# Side-chain replacements in a minibinder against a bacterial tautomerase family protein

The starting design was a 67-residue minibinder that laid two helices against a bacterial tautomerase family protein. All structures and outcomes here were computed, and no affinity was measured.

Target sequence: MPLYTAITEEGSISEEMKAEIAKEITRIHNGVMKVPENFVRVVFLSYPRGAGYTGGDRASTGALNCILRSGHAVDEKAEMLKQLWAMFQSLTGIANDQLAISLQEIPSSNAMEMGKIMETVGHE

Starting binder: SEELRRQFERLMRALRDFMEQQAEELEEIEEEDDEEAEEAMMATIETFMRAFAVRLKQLLRRAREEQ

Modelled complex:
Amino acid sequence: MPLYTAITEEGSISEEMKAEIAKEITRIHNGVMKVPENFVRVVFLSYPRGAGYTGGDRASTGALNCILRSGHAVDEKAEMLKQLWAMFQSLTGIANDQLAISLQEIPSSNAMEMGKIMETVGHE
Amino acid sequence: SEELRRQFERLMRALRDFMEQQAEELEEIEEEDDEEAEEAMMATIETFMRAFAVRLKQLLRRAREEQ
């Protein structure tokens, strides 16, 4: 944990850019949240060409979603969101009105890694 | 190619959007004299510029290869 899921239109991101995005996500998360880099997971999920919609209209919509354990400060989450936005928009070219980046916090007791239920993060 | 041109246009729009957002944020930082917000803004700018350079280099390489 964390787990990032990048959802974009098939063919909109080259394999080279996927590798770069994953490296940048890892660097940003480690730098802001101080989580060791080897715990950061990134998966790319593509939807078929023409299957994206924004506001009811066909669009090459994109999302970057992060599931992470709760306990991080509000300012740290805001800083990470801003850096993720800058990186992801720049590498993908997805327009402001077609991109959403979100953090979904879960209690540490709802996360299991290495065969163990996780300990509380940060300010808990 | 048409696809490559669309990707260049998207990258330039991303730059424009980013610059506008930073200009708005800079005004708030100056009014509040907020050093922490200034440091966070600089980190965001560094992230954008690094990513922009990588993406631009990739697009320029693809343009050369399509010749």

Binder helix 2 made most of the contacts. Its Thr47, Phe48, Ala51, Val54 and Arg55 covered a largely nonpolar patch of target residues Met17, Ala86, Met87, Ser90 and Leu91, while its Arg50 and Arg61 formed salt bridges with target Glu24 and Glu16. Helix 1 lay along the target loop from Gly93 to Asn96. Each mutant was built from and compared with the baseline, the best design up to that point.

## Arg13His

Relative to the baseline, Arg13His was predicted to give an equivalent binder. The arginine in helix 1 had rested against target Ala95, whereas histidine found no lasting partner. Binder Arg10 and Arg55 also lost contacts, at no evident net cost. Arg13 was kept.

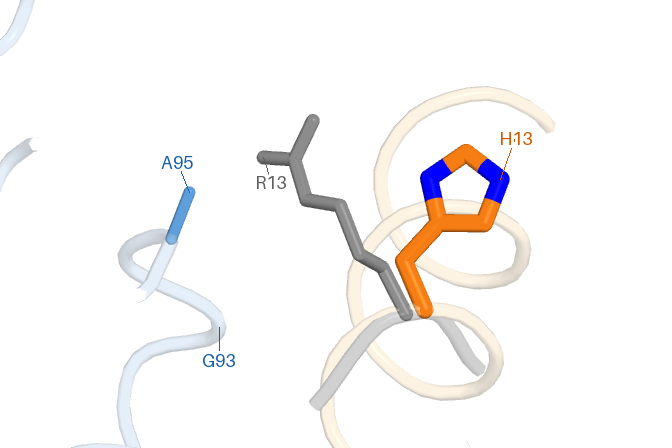
Arg13His beside target Gly93 and Ala95, with the old side chain gray, the new one orange and target residues blue. The close-ups each come from a single predicted structure, whose polar contacts are dashed; only those that persist from model to model count as bonds in the text.

## Glu38Ala

With Glu38Ala, computed binding came out about equal to the baseline. Neither side chain engaged the target from this helix 2 position, which probably explains why the charge was dispensable. The replacement was not adopted.

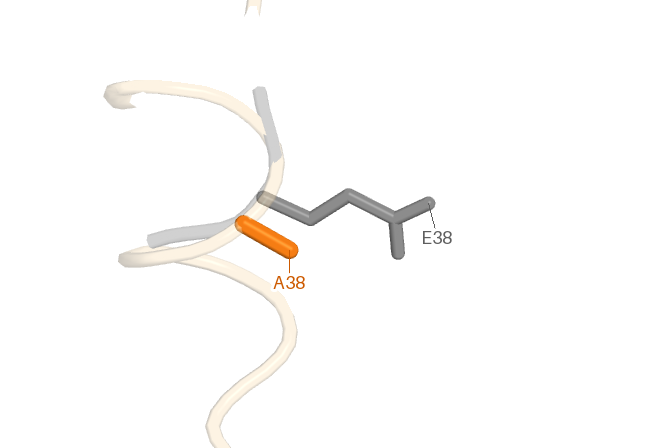
Glu38Ala, with no target residue near enough to draw.

## Arg13Met and Phe48Gln

When Arg13Met and Phe48Gln were modeled together, the complex was destabilized. Binder Arg13 had touched target Ala95, and binder Phe48 had lain against target Ala86 and Ser90. The mutant could not be placed reliably, so its contacts were unknown. Trading an aromatic ring for a polar amide at the nonpolar patch was a plausible cause, though this pair alone could not show it. Both replacements were dropped.

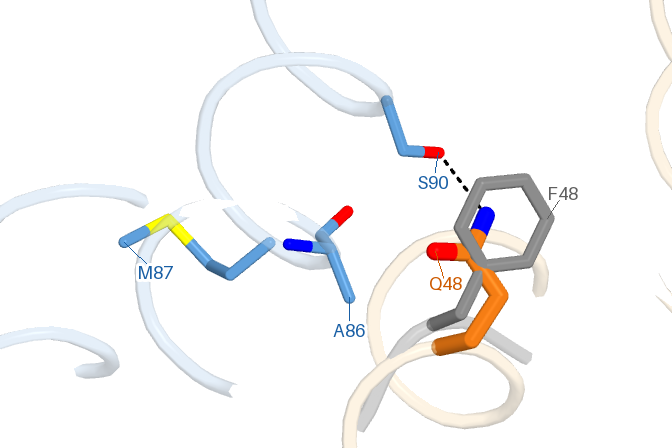
Phe48Gln with target Ala86, Met87 and Ser90.

## Leu11Asn and Ala14Gln

Leu11Asn with Ala14Gln made a poorer predicted binder than the baseline. In helix 1, Leu11 had grazed target Ser90, and Ala14 had sat against target Gln89. No dependable binding arrangement emerged for the mutant. Glutamine may have crowded a space suited to alanine, or asparagine may have weakened the helix, but the two effects were not separated. The baseline stood.

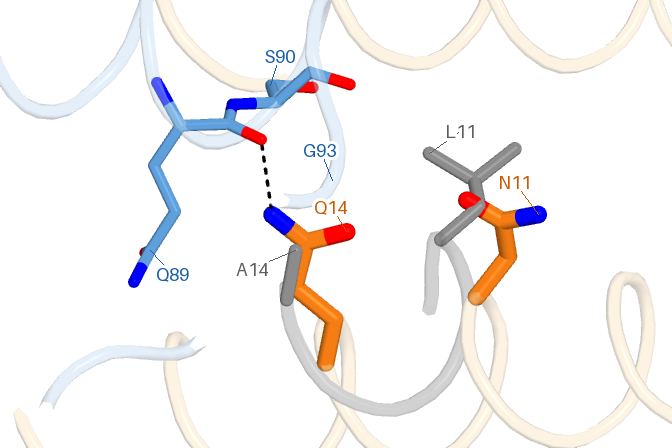
Leu11Asn and Ala14Gln near target Gln89, Ser90 and Gly93.

## Phe52Tyr and Val54Phe

With Phe52Tyr and Val54Phe, predicted binding was about level with the baseline. Binder position 52 kept its hydrogen bond to target Ser90, which used the binder's backbone. The larger ring at position 54 retained valine's contacts with target Glu20 and Leu91 and also reached Met17, while helix 1 lost several contacts. There seemed to be room for added bulk without a net benefit, and neither replacement was kept.

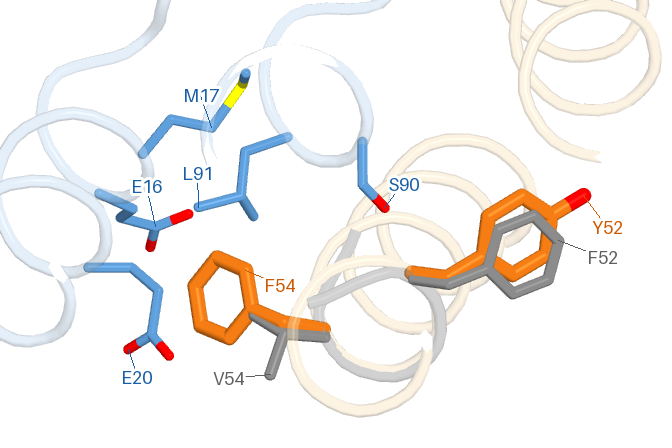
Phe52Tyr and Val54Phe with target Glu16, Met17, Glu20, Ser90 and Leu91.

## Phe48Gln

Modeling Phe48Gln alone destabilized the complex. Phenylalanine had covered target Ala86 and Ser90, and with glutamine the binder's position became uncertain. This replacement was therefore harmful without Arg13Met, probably because a flexible amide could not supply the ring's broad nonpolar surface. Phe48 stayed.

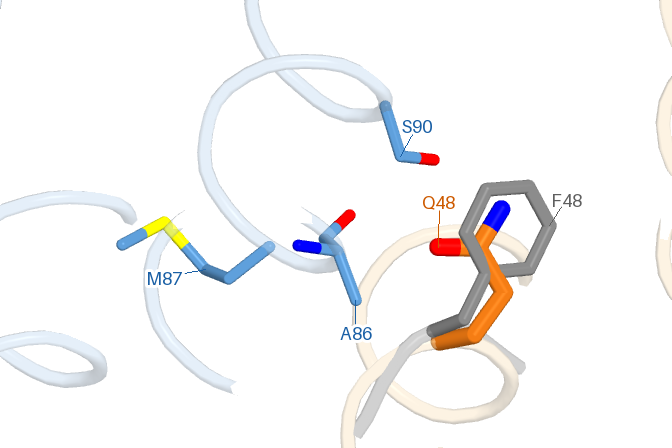
Phe48Gln beside target Ala86, Met87 and Ser90.

## Ala43Lys

Relative to the baseline, Ala43Lys gave a better predicted binder. The alanine in helix 2 had only brushed target Glu79 and Gln83. Lysine's long, positively charged side chain formed a salt bridge with that glutamate, the likely source of the gain, and binder Arg50 also settled against target Arg27. This mutant became the baseline.

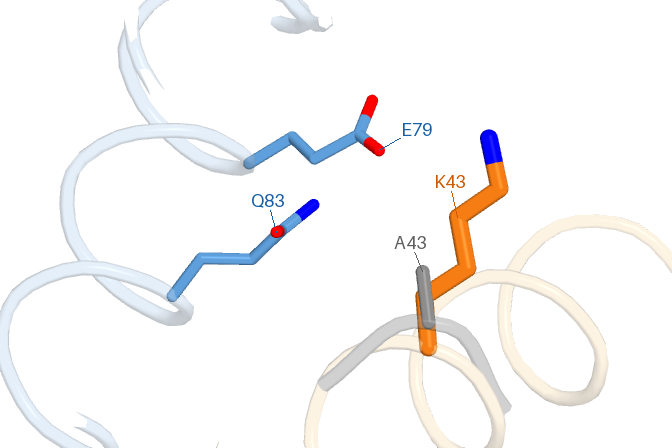
Ala43Lys with target Glu79 and Gln83.

## Arg10Ala and Asp17Asn

With Arg10Ala and Asp17Asn, computed binding came out weaker than for the baseline. Binder Arg10 had skimmed target Ser12 and Thr92 through Ile94, and binder Asp17 had leaned on target Asn96. The mutant had no trustworthy placement, so contacts could not explain the loss or assign it to either of the charges removed from helix 1. Both replacements were discarded.

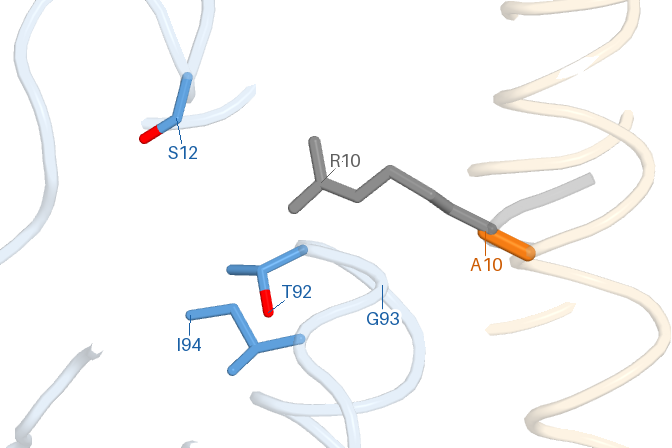
Arg10Ala near target Ser12, Thr92, Gly93 and Ile94.

## Phe52Gln and Val54Arg

When Phe52Gln and Val54Arg were modeled, the complex was severely destabilized. The backbone of binder Phe52 had bonded to target Ser90, and binder Val54 had nestled against target Glu20 and Leu91. The mutant's binding geometry was unresolved. Arginine may have brought a charge too close to the nonpolar patch, and losing the phenylalanine may have loosened the binder's own fold. Neither was tested alone, and the baseline was retained.

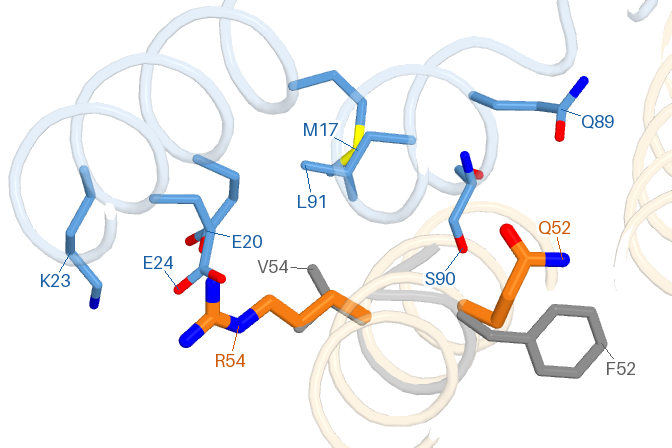
Phe52Gln and Val54Arg laid onto the baseline's pose, with target Met17, Glu20, Lys23, Glu24, Gln89, Ser90 and Leu91.

## Ala40Ser and Thr47Ile

Ala40Ser with Thr47Ile made a better predicted binder than the baseline. Binder Ala40 had lacked a stable partner, whereas serine hydrogen-bonded to target Glu79, which lost its salt bridge to binder Lys43. Isoleucine gave up threonine's hydrogen bond to target Gln83 but stayed against Gln83 and Met87 and added Ala86. Binder Arg13 also gained a salt bridge with target Asp97. Fuller nonpolar coverage, the new polar contacts or both could have helped. The pair was carried forward.

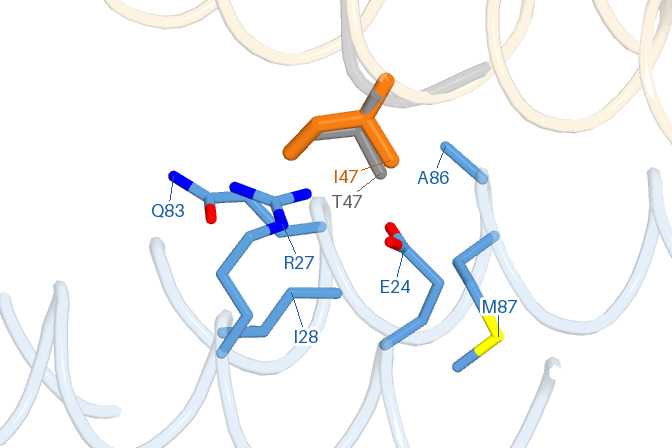
Thr47Ile among target Glu24, Arg27, Ile28, Gln83, Ala86 and Met87.

## Gln21His

With Gln21His, predicted binding fell below the baseline. The glutamine in helix 1 had hydrogen-bonded to target Asn96. Histidine made no persistent contact, and the salt bridge from binder Arg13 to target Asp97 disappeared too. The stiffer ring probably could not present a polar group where the amide had. Gln21 was kept.

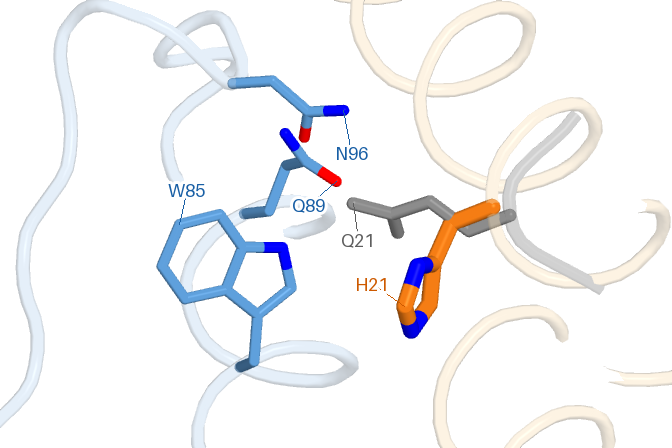
Gln21His with target Trp85, Gln89 and Asn96.

## Arg55Asn and Gln58His

Modeling Arg55Asn with Gln58His stabilized the complex. Asparagine preserved arginine's contacts with target Met17 and Leu91, including the hydrogen bond to the Leu91 backbone, and added another to the backbone of target Ser90. Histidine stayed against target Met17, as glutamine had, and also touched and hydrogen-bonded to target Glu16. Both helix 2 replacements thus added polar bonds while preserving nonpolar contact, a plausible reason for the gain, although their shares were unknown. Both entered the baseline.

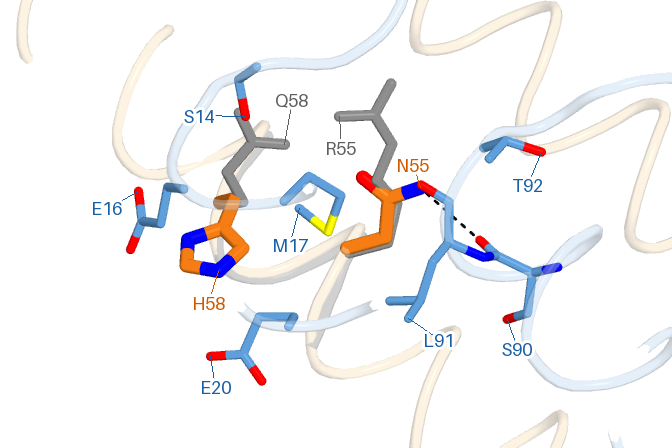
Arg55Asn and Gln58His with target Ser14, Glu16, Met17, Glu20, Ser90, Leu91 and Thr92.

## Ala51Gly

Compared with the baseline, Ala51Gly yielded a better predicted binder. Alanine's methyl group had pressed on target Leu91, whereas glycine made only glancing contact with Ser90 and Leu91. Binder Phe48 gained contact with target Gln89, but binder Arg10 and Phe52 each lost a hydrogen bond. These contacts did not clearly explain the gain, and glycine usually costs helix stability. Removing the methyl may have let helix 2 seat differently. Gly51 was carried forward.

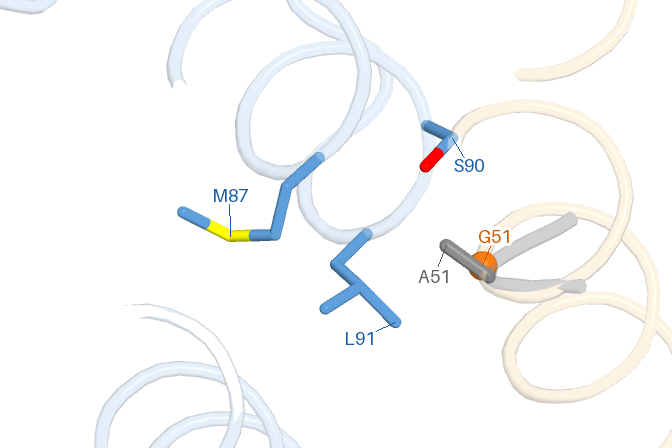
Ala51Gly facing target Met87, Ser90 and Leu91.

## Leu11Lys

With Leu11Lys, computed binding came out weaker than for the baseline. Leucine had lightly touched target Ser90 and Gly93. Lysine held no contact, and binder His58 lost a hydrogen bond to target Ser14. So little direct contact was at stake that the cause may have been indirect, such as a charge disturbing the fit between the binder's helices. Leu11 remained.

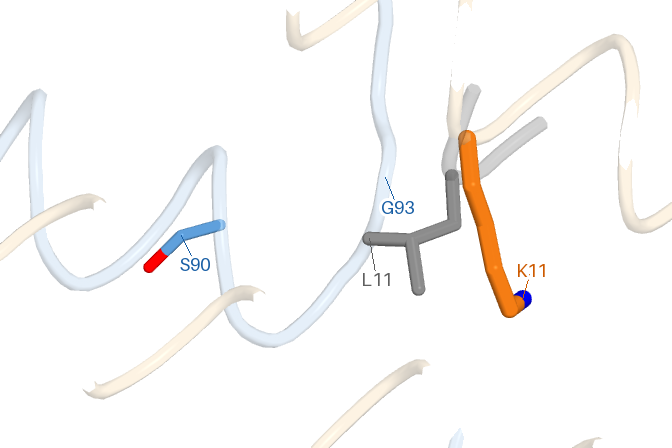
Leu11Lys near target Ser90 and Gly93.

## Glu2Ala and Ile45Thr

When Glu2Ala and Ile45Thr were modeled, the stability of the complex was essentially unaffected. Neither binder position engaged the target before or after, which fitted the result. Neighboring binder Thr44 picked up contacts with target Lys82 and Gln83 without evident benefit. The baseline did not change.

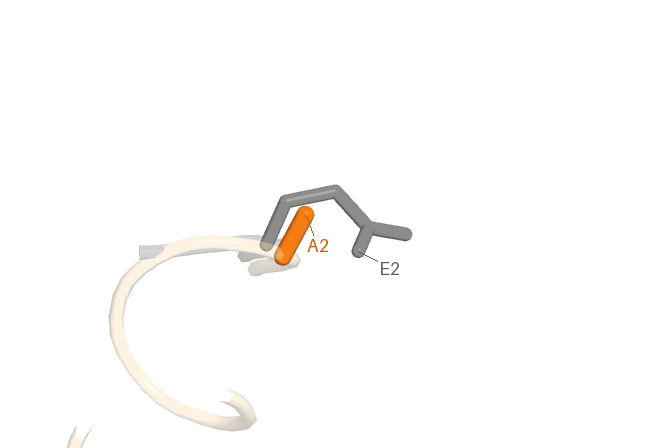
Glu2Ala, with no target residue within drawing range.

## Asp17Glu and Thr44Ile

Asp17Glu with Thr44Ile made a binder predicted to match the baseline. Glutamate kept aspartate's hydrogen bond to the backbone of target Asn96 and extended to Ala95. Threonine had scarcely reached target Lys82 and Ala86, whereas isoleucine lay against Lys82 and Gln83. These polar partners may have offered a hydrophobic side chain little reward. Neither replacement was adopted.

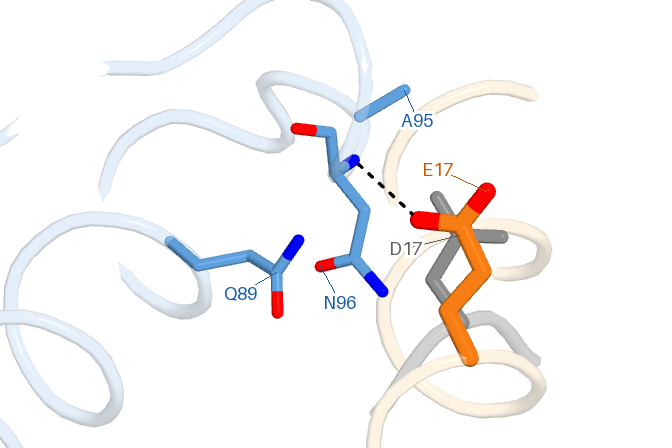
Asp17Glu with target Gln89, Ala95 and Asn96.

## Thr44Ile and Val54Ile

With Thr44Ile and Val54Ile, predicted binding was about equal to the baseline. Binder Ile44 again made firmer contact with target Lys82 than threonine had. Binder Ile54 met the same target residues as valine, Met17, Glu20 and Leu91, suggesting that valine already covered the site adequately. The baseline was retained.

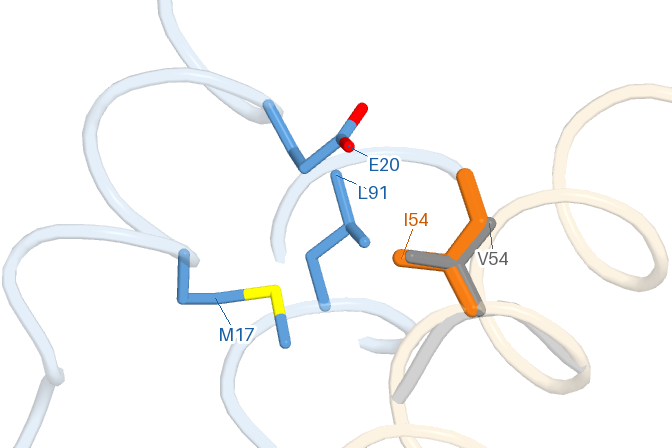
Val54Ile against target Met17, Glu20 and Leu91.

## Phe18Tyr and Phe48Tyr

Modeling Phe18Tyr with Phe48Tyr destabilized the complex. Binder Phe18 had only grazed target Ala86 and Gln89, while tyrosine rested on Trp85 and Ala86. Binder Tyr48 kept phenylalanine's contacts with target Ala86, Gln89 and Ser90. Elsewhere, binder Arg13 slipped off target Ala95, and binder Asp17 and His58 lost hydrogen bonds to target Asn96 and Ser14, respectively. Accommodating one or both hydroxyls may have shifted the binder. The pair was dropped.

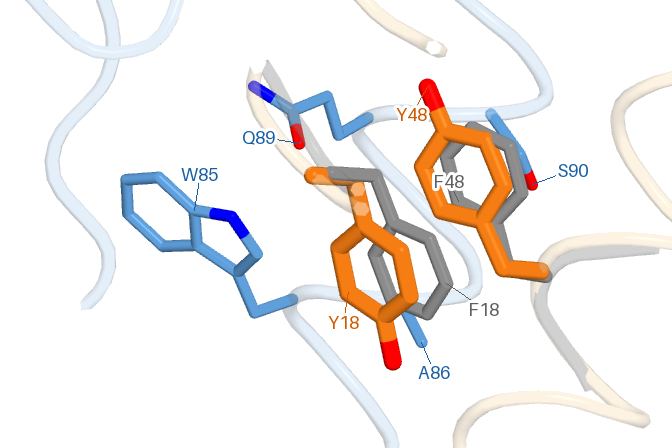
Phe18Tyr and Phe48Tyr with target Trp85, Ala86, Gln89 and Ser90.

## Leu11Ala and Arg50Asp

Relative to the baseline, Leu11Ala with Arg50Asp gave an equivalent predicted binder. Of leucine's faint contacts with target Ser90 and Gly93, alanine kept only the latter. Binder Arg50 had formed a salt bridge with target Glu24 while lying near the positive target Arg27, and aspartate engaged neither. The lost attraction and the relieved repulsion may have roughly canceled. Neither replacement was kept.

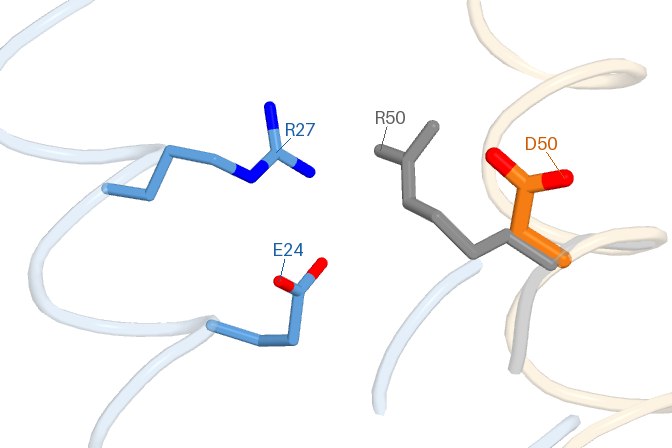
Arg50Asp with target Glu24 and Arg27.

## The final design

The best design combined Ala40Ser, Ala43Lys, Thr47Ile, Ala51Gly, Arg55Asn and Gln58His, all in helix 2. It was predicted to bind far better than the starting design, with a confidently modeled interface.

Final binder: SEELRRQFERLMRALRDFMEQQAEELEEIEEEDDEEAEESMMKTIEIFMRGFAVNLKHLLRRAREEQ

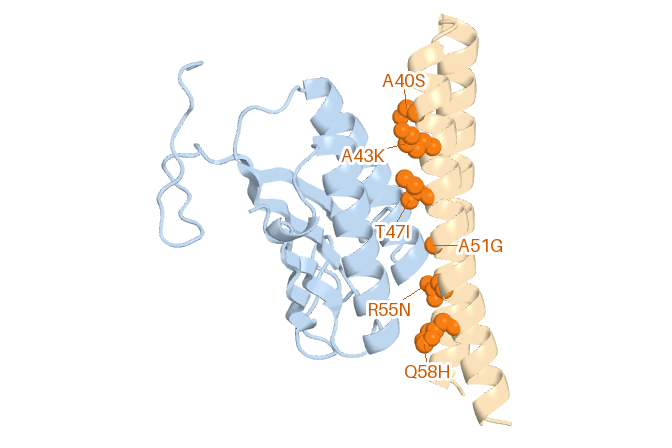
The whole final complex, with the target pale blue, the binder pale orange and side chains that differ from the start as orange spheres.

## What the predictions favored

The predictions favored a helix with a nonpolar center over target Met17, Ala86, Met87 and Leu91. On the binder, that meant isoleucine at 47, phenylalanine at 48 and a hydrophobic residue at 54, where larger ones showed no advantage over valine. Glycine was preferred to alanine at 51.

Around this center, the favored designs had polar side chains with specific partners. Binder Asn55 bonded to the backbone of target Ser90 and Leu91, binder His58 to target Ser14 and Glu16, and binder Ser40 to target Glu79. These residues, like Ile47, arrived in pairs, so their individual worth remained uncertain. Binder Lys43 helped when introduced, although its salt bridge did not persist. In helix 1, Arg13, Asp17 and Gln21 engaged the target loop from Ala95 to Asp97.

The predictions argued against glutamine at binder position 48, histidine at 21 and lysine at 11. They also disfavored the pairs Leu11Asn with Ala14Gln, Arg10Ala with Asp17Asn, Phe18Tyr with Phe48Tyr and, most strongly, Phe52Gln with Val54Arg. Mutants with extra bulk at 44, or with replacements away from the interface, brought no predicted gain.